Q: The target is a bacterial ArsR family transcriptional regulator: MDADKPICGRLPDSQFVELAVEVFGMLADATRVRIILALRDAGELSVNHLADILDKQPAAVSQHLAKLRLARIVATRQDGQRVFYRLENEHASRLVTDAIFQAEHSLGGTPRHHHASATAETEASA

The starting nanobody, numbered sequentially like the target, is: EVQLVESGGGLVQAGGSLRLSCAASGFTGVVVSTGWYRQAPGKQRVVVASIKIFDRITYSNSVKGRFTISRDNAKNTVYLQMNSLKPEDTAVYYCAKAVYKYVGRGSRKIIYWGQGTQVTVSS

Backbone model:
């Protein structure tokens, strides 16, 4: 028997629901979403690398990185005078990826219109 | 394996049009930008047009209003539509992609080049 944790089939504690809301709040920003995607694909990046990728000032990117670090979405590693950022784990990038898939469906990025008459009627009523 | 395959070059009369394509495959990391460059005989390679990952587009002044860069993400292909061509547009045109890639000690910016396609504009 594992005495270290309770075994029950209840809903998550209220504090985990509130913490999940804070995670969604952190992800509700286009710059932070782009940072997460860049880190997922590149592994580790410096502030200057992210600023170049995002076409933004390093100071603005650094403010976003500080928020992500406090939220434990990114971690740092030092290599000499340079600081590299990486994702703490896969969870934030999975959430972002799912949100992007949902957004693609909403904007009609699908091979729709095999039902041309239905599609034409919808477009004509707009 | 990383590949950049350019197509669409050729011989065209002044005032004509050509469409260059740059099909990419095998890329990992973050592609920051894709660009078209050209090199006329005896000259340095210079930028013609570029498109960044989040759709910022830039053109050199010599091609503004005549050339259009576009991207088809589904085909992993970038295009350069060249209209109103002039003899001074004669050059080898190169596709290039700039990528940030993890290389064991952190990420580095790497630029990948295609082999080039000749564009010749006769008067």
């Amino acid at each position: 028997m594992d005495a270290d944790k309770p075994i029950c089939g209840r809903l998550p504690d209220s504090q985990f629901v509130e913490l999940a809301v804070e995670v969604f709040g952190m992800l509700a920003d286009a710059t932070r979403v782009r940072i997460i995607l860049a880190l997922r694909d590149a592994g580790e990046l410096s502030v200057n690398h992210l600023a170049d990728i995002l076409d933004k000032q390093p100071a603005a990117v650094s403010q976003h990185l500080a928020k992500l670090r406090l939220a434990r979405i990114v971690a740092t590693r030092q290599d000499g005078q340079r600081v590299f950022y990486r994702l703490e784990n896969e969870h934030a990038s999975r959430l972002v990826t799912d949100a992007i898939f949902q957004a693609e469906h909403s904007l009609g990025g699908t091979p729709r219109h095999h039902h041309a008459s239905a599609t034409a009627e919808t477009e004509a009523s707009a | 394996e990383v590949q950049l395959v350019e197509s669409g070059g050729g011989l065209v009369q002044a005032g004509g049009s050509l469409r260059l394509s740059c099909a990419a495959s095998g890329f990992t990391g973050v592609v920051v930008s894709t660009g078209w460059y050209r090199q006329a005989p005896g000259k340095q390679r210079v930028v013609v047009a570029s498109i960044k990952i989040f759709d910022r587009i830039t053109y050199s002044n010599s091609v503004k209003g005549r050339f259009t860069i576009s991207r088809d993400n589904a085909k992993n292909t970038v295009y350069l539509q060249m209209n109103s061509l002039k003899p001074e547009d004669t050059a080898v045109y190169y596709c290039a992609k700039a990528v940030y890639k993890y290389v064991g000690r952190g990420s580095r910016k790497i630029i990948y080049w295609g082999q080039g396609t000749q564009v010749t504009v006769s008067s």

A: Every structure and binding outcome here is a prediction, with no measurement behind it.

Q: The first variant changes the binder's phenylalanine 54 to serine and arginine 108 to glutamate. Phe54, in CDR2, rests against target Arg34 and Leu54, while Arg108, in CDR3, lies near the like-charged target Arg82. Is the pair affinity-enhancing, affinity-reducing or affinity-neutral?

A: Affinity-reducing, by prediction, so the starting design stays. No reliable pose emerges, and the effects of the two mutations cannot be separated.

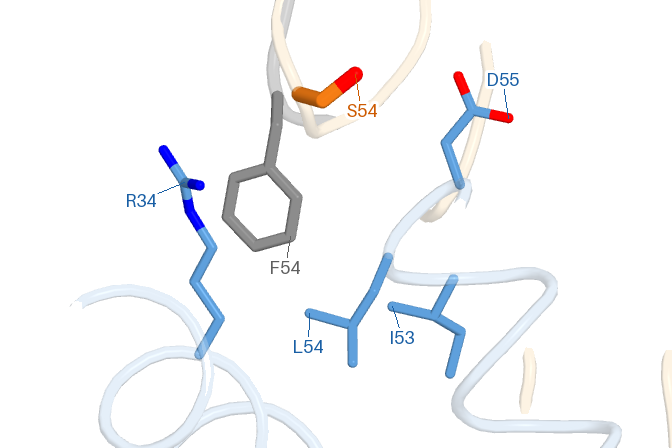
Phenylalanine 54 to serine on the earlier pose, with the old side chain gray, the new one orange, and target Arg34, Ile53, Leu54 and Asp55 blue. Each close-up shows one of several predicted models, with close polar atoms joined by dashes; the description keeps to bonds found in a majority of the models.

Q: In CDR3, Tyr100 lies against target Leu45, His49, Asp52 and Ile53 and hydrogen-bonds to Asp52, which also forms a salt bridge with binder Lys109. Does tyrosine 100 to isoleucine with lysine 109 to arginine improve or spoil binding?

A: It spoils predicted binding, and the binder's placement becomes uncertain. Isoleucine lacks the ring and hydroxyl, a plausible cost, though arginine may also fit less well.

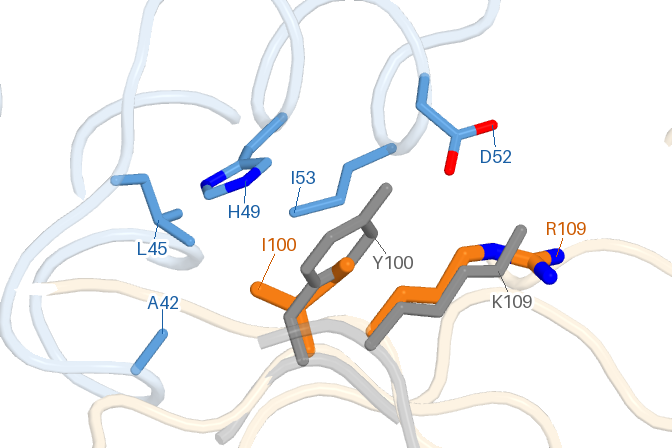
Tyrosine 100 to isoleucine and lysine 109 to arginine on the earlier pose, beside target Leu45, His49, Asp52 and Ile53.

Q: Would lysine 109 to histidine alone, at that salt bridge to target Asp52, be a step backward?

A: Yes, predicted binding worsens, with no dependable pose. Histidine is shorter and mostly neutral, so it probably cannot maintain the bridge.

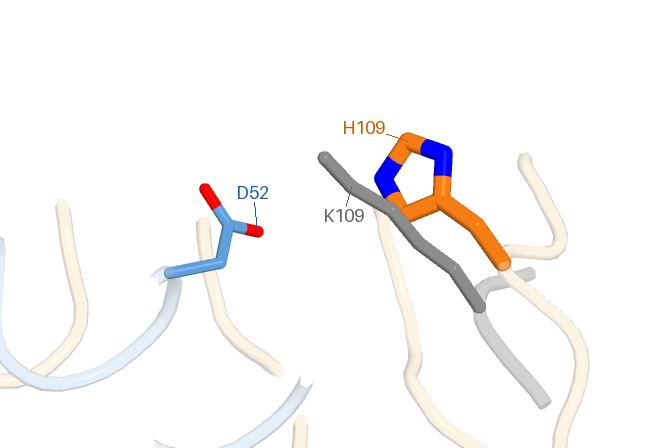
Lysine 109 to histidine, beside target Asp52.

Q: Now phenylalanine 54 to serine comes with tyrosine 102 to lysine. The phenylalanine contacts target Arg34 and Leu54, and the tyrosine, in CDR3, leans on Glu44 in a target loop. Does this help or hurt?

A: It helps in the prediction, and both mutations enter the best design so far. The binder shifts, with Ser54 hydrogen-bonding to target Asp55 and Lys102 just grazing target Ala42. Binder Lys52 gains a salt bridge to Asp55 and binder Val32 meets target Asp52, although binder Arg105 approaches the like-charged target Arg77.

Polar and positive groups may suit this acidic surface. Since the same serine appears in an unfavorable pair, its companion mutation seems to matter.

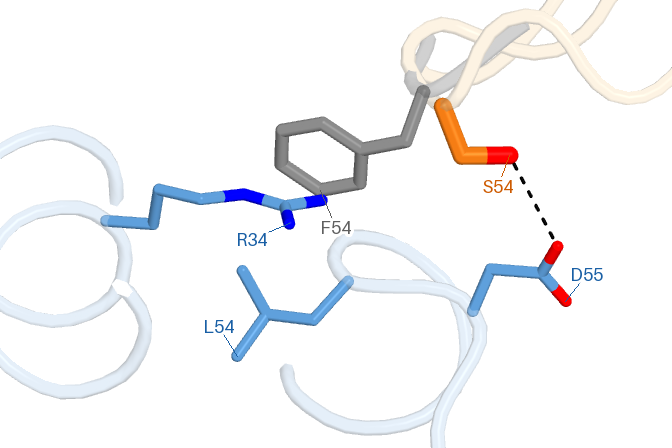
Phenylalanine 54 to serine, with the old binder laid onto the new pose, beside target Arg34, Leu54 and Asp55.

Q: Val32 in CDR1 contacts target Asp52 and Ile53, and Ser107 in CDR3 hydrogen-bonds to the backbone of target Glu44. How would you categorize valine 32 to asparagine with serine 107 to isoleucine?

A: Affinity-reducing, as computed, so neither is kept. In a shifted pose, Asn32 only brushes the valine's partners, while Ile107 meets target Leu45 and His49. The Ile53 residues of the two chains come together, but binder Tyr100 loses Leu45 and binder Lys52 loses its bridge to target Asp55. The new packing apparently fails to repay those losses and the missing hydrogen bond.

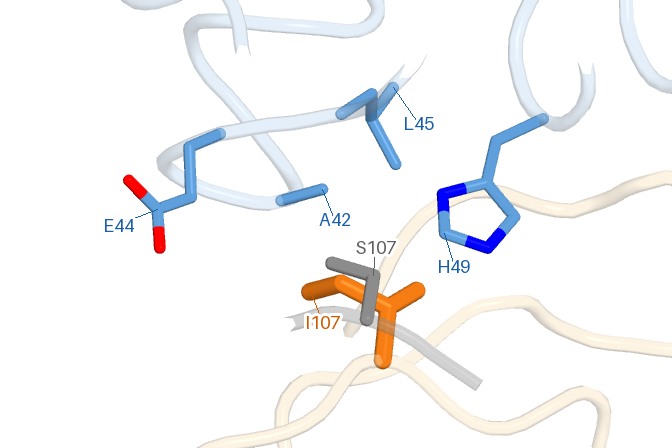
Serine 107 to isoleucine, beside target Ala42, Glu44, Leu45 and His49.

Q: Binder Tyr100 covers the target patch of Leu45, His49, Asp52 and Ile53, while binder Lys102 hardly reaches target Ala42. Does tyrosine 100 to aspartate with lysine 102 to aspartate improve or spoil binding?

A: It spoils predicted binding badly, leaving no credible pose. Likely causes are the lost ring and two new negative charges facing an already acidic surface.

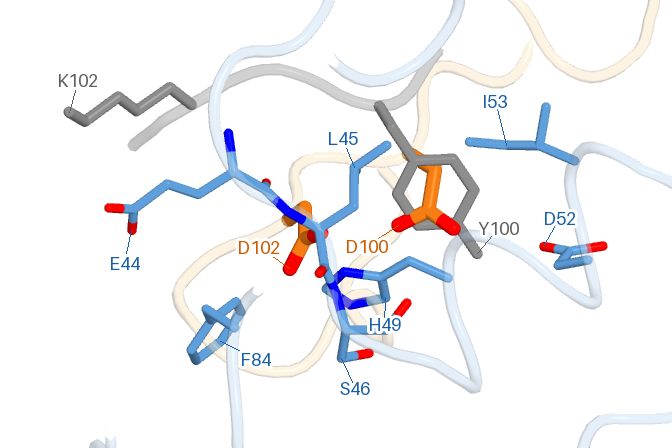
Tyrosine 100 to aspartate and lysine 102 to aspartate on the earlier pose, near target Glu44, Leu45, His49, Asp52 and Ile53.

Q: Would lysine 102 to arginine, at that glancing contact with target Ala42, be a step backward?

A: No, the prediction is more like standing still, and lysine stays. The pose moves, but arginine also just skims Ala42, suggesting that either positive side chain serves.

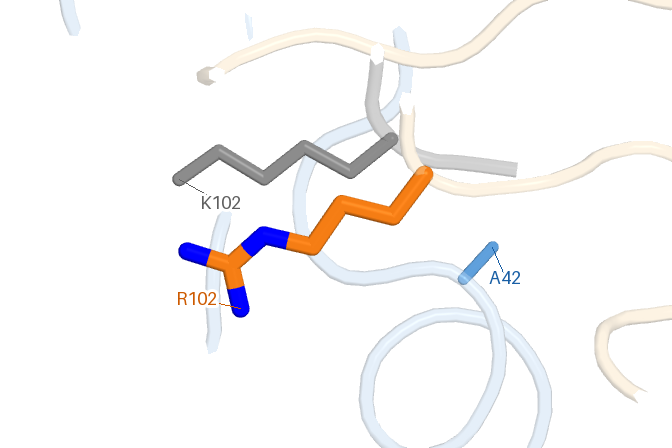
Lysine 102 to arginine, beside target Ala42.

Q: In CDR3, Gly106 lightly touches target Arg77, and Lys109 pairs with target Asp52. Does glycine 106 to alanine with lysine 109 to threonine help or hurt?

A: It hurts greatly in the prediction, and the binder cannot be placed with confidence. Threonine cannot form the salt bridge, and alanine may restrict the loop's shape.

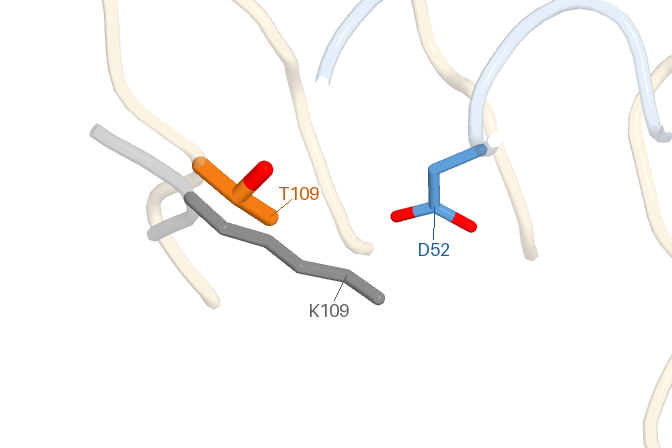
Lysine 109 to threonine on the earlier pose, beside target Asp52.

Q: Arg56 in CDR2 lies against target Asp55 in a salt bridge, and binder Tyr100 sits on the patch around target His49. Which category fits arginine 56 to tyrosine with tyrosine 100 to threonine?

A: Strongly affinity-reducing, by prediction, with no trustworthy pose. A charge pair and a broad aromatic contact are removed together, and either loss could be responsible.

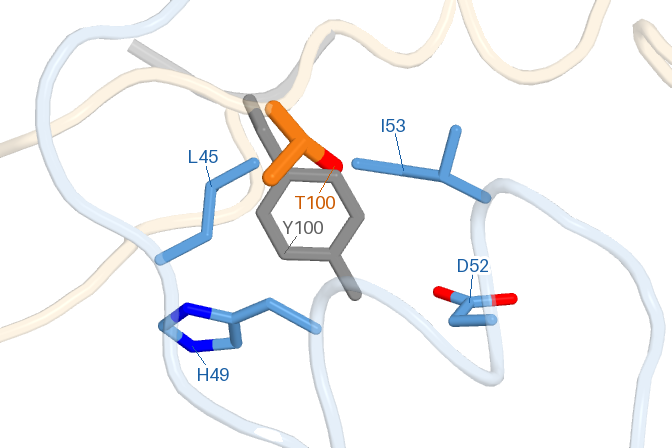
Tyrosine 100 to threonine on the earlier pose, beside target Leu45, His49, Asp52 and Ile53.

Q: Gly29 in CDR1 only grazes target Asp41, as binder Gly106 does target Arg77. Does glycine 29 to alanine with glycine 106 to alanine improve or spoil binding?

A: It severely spoils computed binding, and no clear pose remains. Such faint contacts do not explain that. One or both loops may need a backbone shape that glycine adopts more easily.

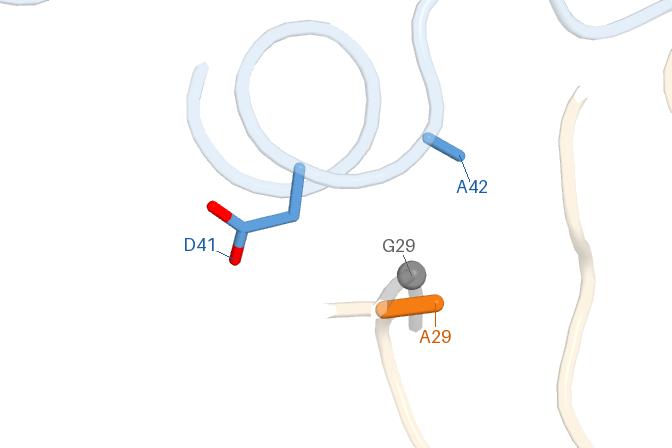
Glycine 29 to alanine on the earlier pose, beside target Asp41 and Ala42.

Q: In CDR2, binder Ile53 scarcely meets the target's Ile53, and binder Ser54 hydrogen-bonds to target Asp55. Would isoleucine 53 to tyrosine with serine 54 to glycine be a step backward?

A: Yes, modelled binding worsens. The binder moves and its tyrosine settles against target Arg34, Ile53 and Leu54, but the glycine holds no steady contact and binder Lys52 loses its bridge to Asp55. The polar contacts with Asp55 may be worth more than the added packing.

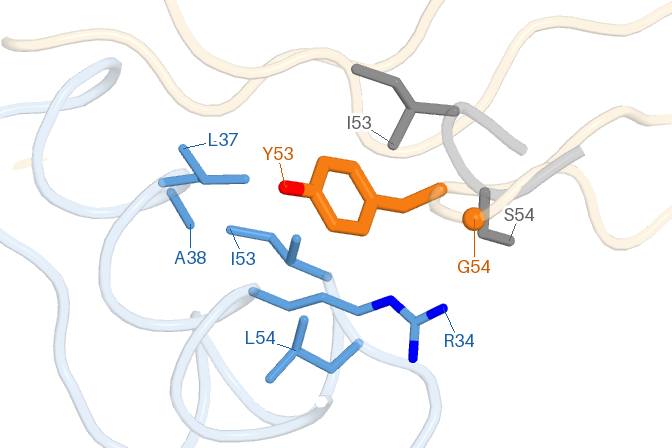
Isoleucine 53 to tyrosine and serine 54 to glycine, with the old binder laid onto the new pose, near target Arg34, Ile53 and Leu54.

Q: Arg105 in CDR3 lies against Arg77 on a target strand and hydrogen-bonds to its backbone, despite their like charges. Does arginine 105 to tryptophan help or hurt?

A: It hurts predicted binding greatly and leaves the pose unresolved. Arginine's reach and hydrogen bonding probably outweigh the repulsion, and a bulky ring may not fit.

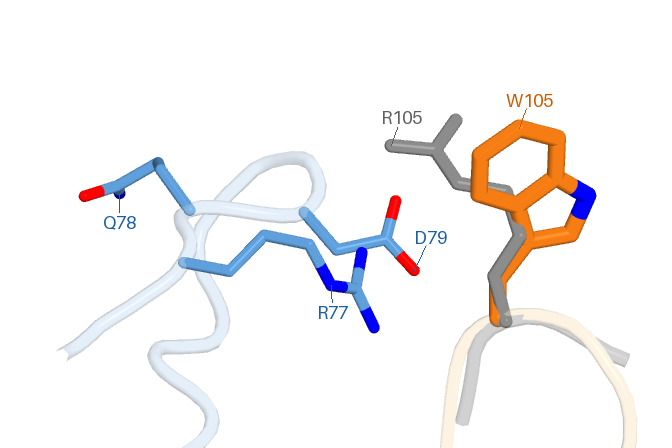
Arginine 105 to tryptophan on the earlier pose, beside target Arg77, Gln78 and Asp79.

Q: Val30 in CDR1 nestles among target Ala38, Asp41, Ala42 and Ile53, all in helices. How would you categorize valine 30 to serine?

A: Affinity-enhancing, by prediction, so it joins the best design so far. The pose shifts and the serine rests on Ala38. Reduced packing does not explain a gain, but a small polar residue may sit more comfortably near Asp41.

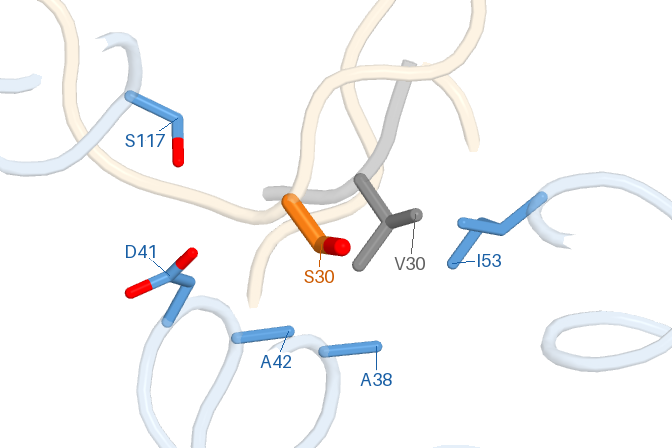
Valine 30 to serine, beside target Ala38, Asp41, Ala42 and Ile53.

Q: Lys52 in CDR2 forms salt bridges with target Asp52 and Asp55 and hydrogen-bonds to the Asp52 backbone. Binder Ile53 now presses on target Ile53. Does lysine 52 to arginine with isoleucine 53 to leucine improve or spoil binding?

A: It improves predicted binding, and both are carried forward. In the adjusted pose, arginine keeps lysine's bonds and also lies against Asp55, where binder Arg56 gives up its packing. The leucine barely reaches target Ile53. Arginine's broad charged group may span the two aspartates better, though neither mutation is tested alone.

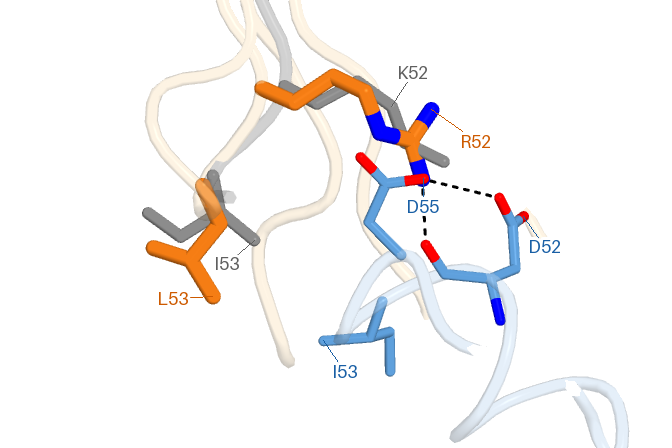
Lysine 52 to arginine and isoleucine 53 to leucine, beside target Asp52, Ile53 and Asp55.

Q: Binder Lys102 now brushes target Ala42 and Glu44. Would lysine 102 to tyrosine, restoring the starting residue, be a step backward?

A: Yes, predicted binding worsens, so lysine stays. The pose shifts, tyrosine regains its contact with Glu44, and binder Arg105 no longer has target Arg77's charge close by. These changes do not explain the decline, but lysine may offer longer-range attraction to the acidic surface, which would fit arginine doing about as well.

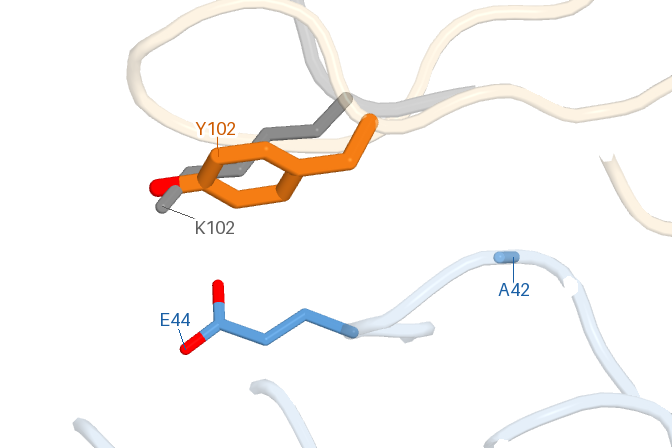
Lysine 102 to tyrosine, beside target Ala42 and Glu44.

Q: Binder Leu53 grazes target Ile53, and binder Arg105 bonds to the backbone of target Arg77. Does leucine 53 to isoleucine with arginine 105 to phenylalanine help or hurt?

A: It hurts badly, as computed, with no convincing pose. Losing arginine is the likelier cause, since earlier designs tolerate the isoleucine and tryptophan alone at 105 fares similarly.

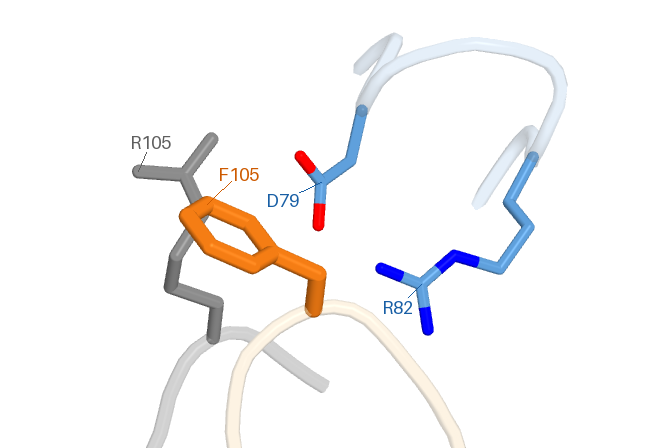
Arginine 105 to phenylalanine on the earlier pose, beside target Asp79 and Arg82.

Q: Binder Tyr100 still covers its patch and bonds to target Asp52, while binder Ser107 bonds to the backbone of target Glu44. Which category fits tyrosine 100 to serine with serine 107 to isoleucine?

A: Strongly affinity-reducing in the prediction, and the placement is unreliable. Serine is probably too small to cover the patch, and isoleucine has no hydroxyl for the backbone bond.

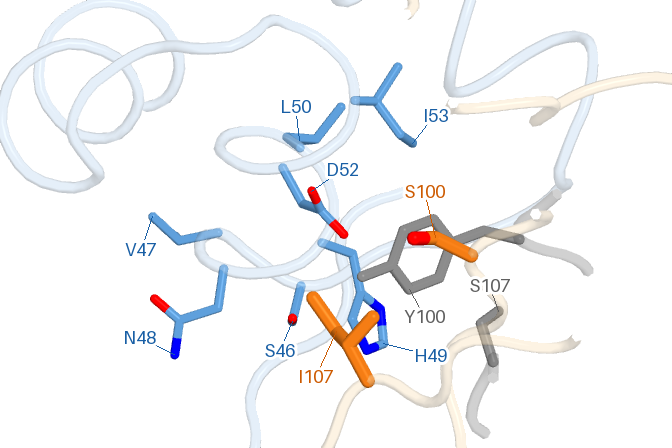
Tyrosine 100 to serine and serine 107 to isoleucine on the earlier pose, near target Ser46, His49, Asp52 and Ile53.

Q: With binder Ser54 bonded to target Asp55 and binder Tyr100 on that same patch, does serine 54 to tyrosine with tyrosine 100 to methionine improve or spoil binding?

A: It is predicted to spoil it severely, with no settled pose. Methionine supplies neither ring nor hydroxyl, and tyrosine at 54 may crowd Asp55.

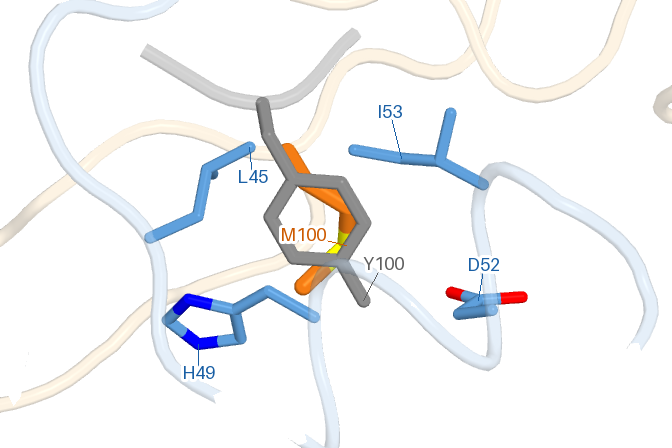
Tyrosine 100 to methionine on the earlier pose, beside target Leu45, His49, Asp52 and Ile53.

Q: Which design is best overall?

A: The one combining valine 30 to serine, lysine 52 to arginine, isoleucine 53 to leucine, phenylalanine 54 to serine and tyrosine 102 to lysine. It is predicted to bind far better than the start, with moderate confidence in the modelled interface.

Its sequence is: EVQLVESGGGLVQAGGSLRLSCAASGFTGSVVSTGWYRQAPGKQRVVVASIRLSDRITYSNSVKGRFTISRDNAKNTVYLQMNSLKPEDTAVYYCAKAVYKKVGRGSRKIIYWGQGTQVTVSS

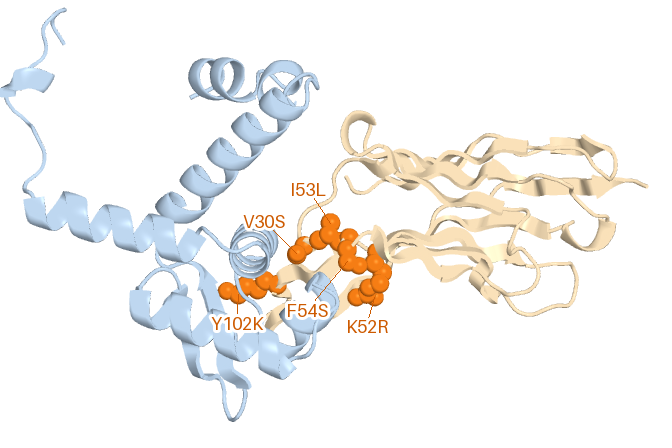
The final complex, with the target pale blue, the binder pale orange and the side chains that differ from the start as orange spheres.

Q: What does this target want from a binder?

A: The predictions favor positive charges and hydrogen bonds around target Asp52 and Asp55. The binder's Arg52 bridges both, its Lys109 pairs with Asp52, and its Arg56 and Ser54 engage Asp55.

In CDR3, they favor tyrosine at 100 over target Leu45, His49, Asp52 and Ile53, although every replacement there comes with a second mutation. They also favor arginine at 105 and serine at 107, both bonding to target backbone, and a positive residue at 102. In CDR1, they favor a small polar serine at 30, alongside Gly29, whose backbone bonds to that of target Asp41, and Val32, which rests on target Ile53.

They argue against acidic residues at binder positions 100 and 102, aromatic rings at 105, replacing both loop glycines at 29 and 106, and trading polar contacts for extra hydrophobic bulk.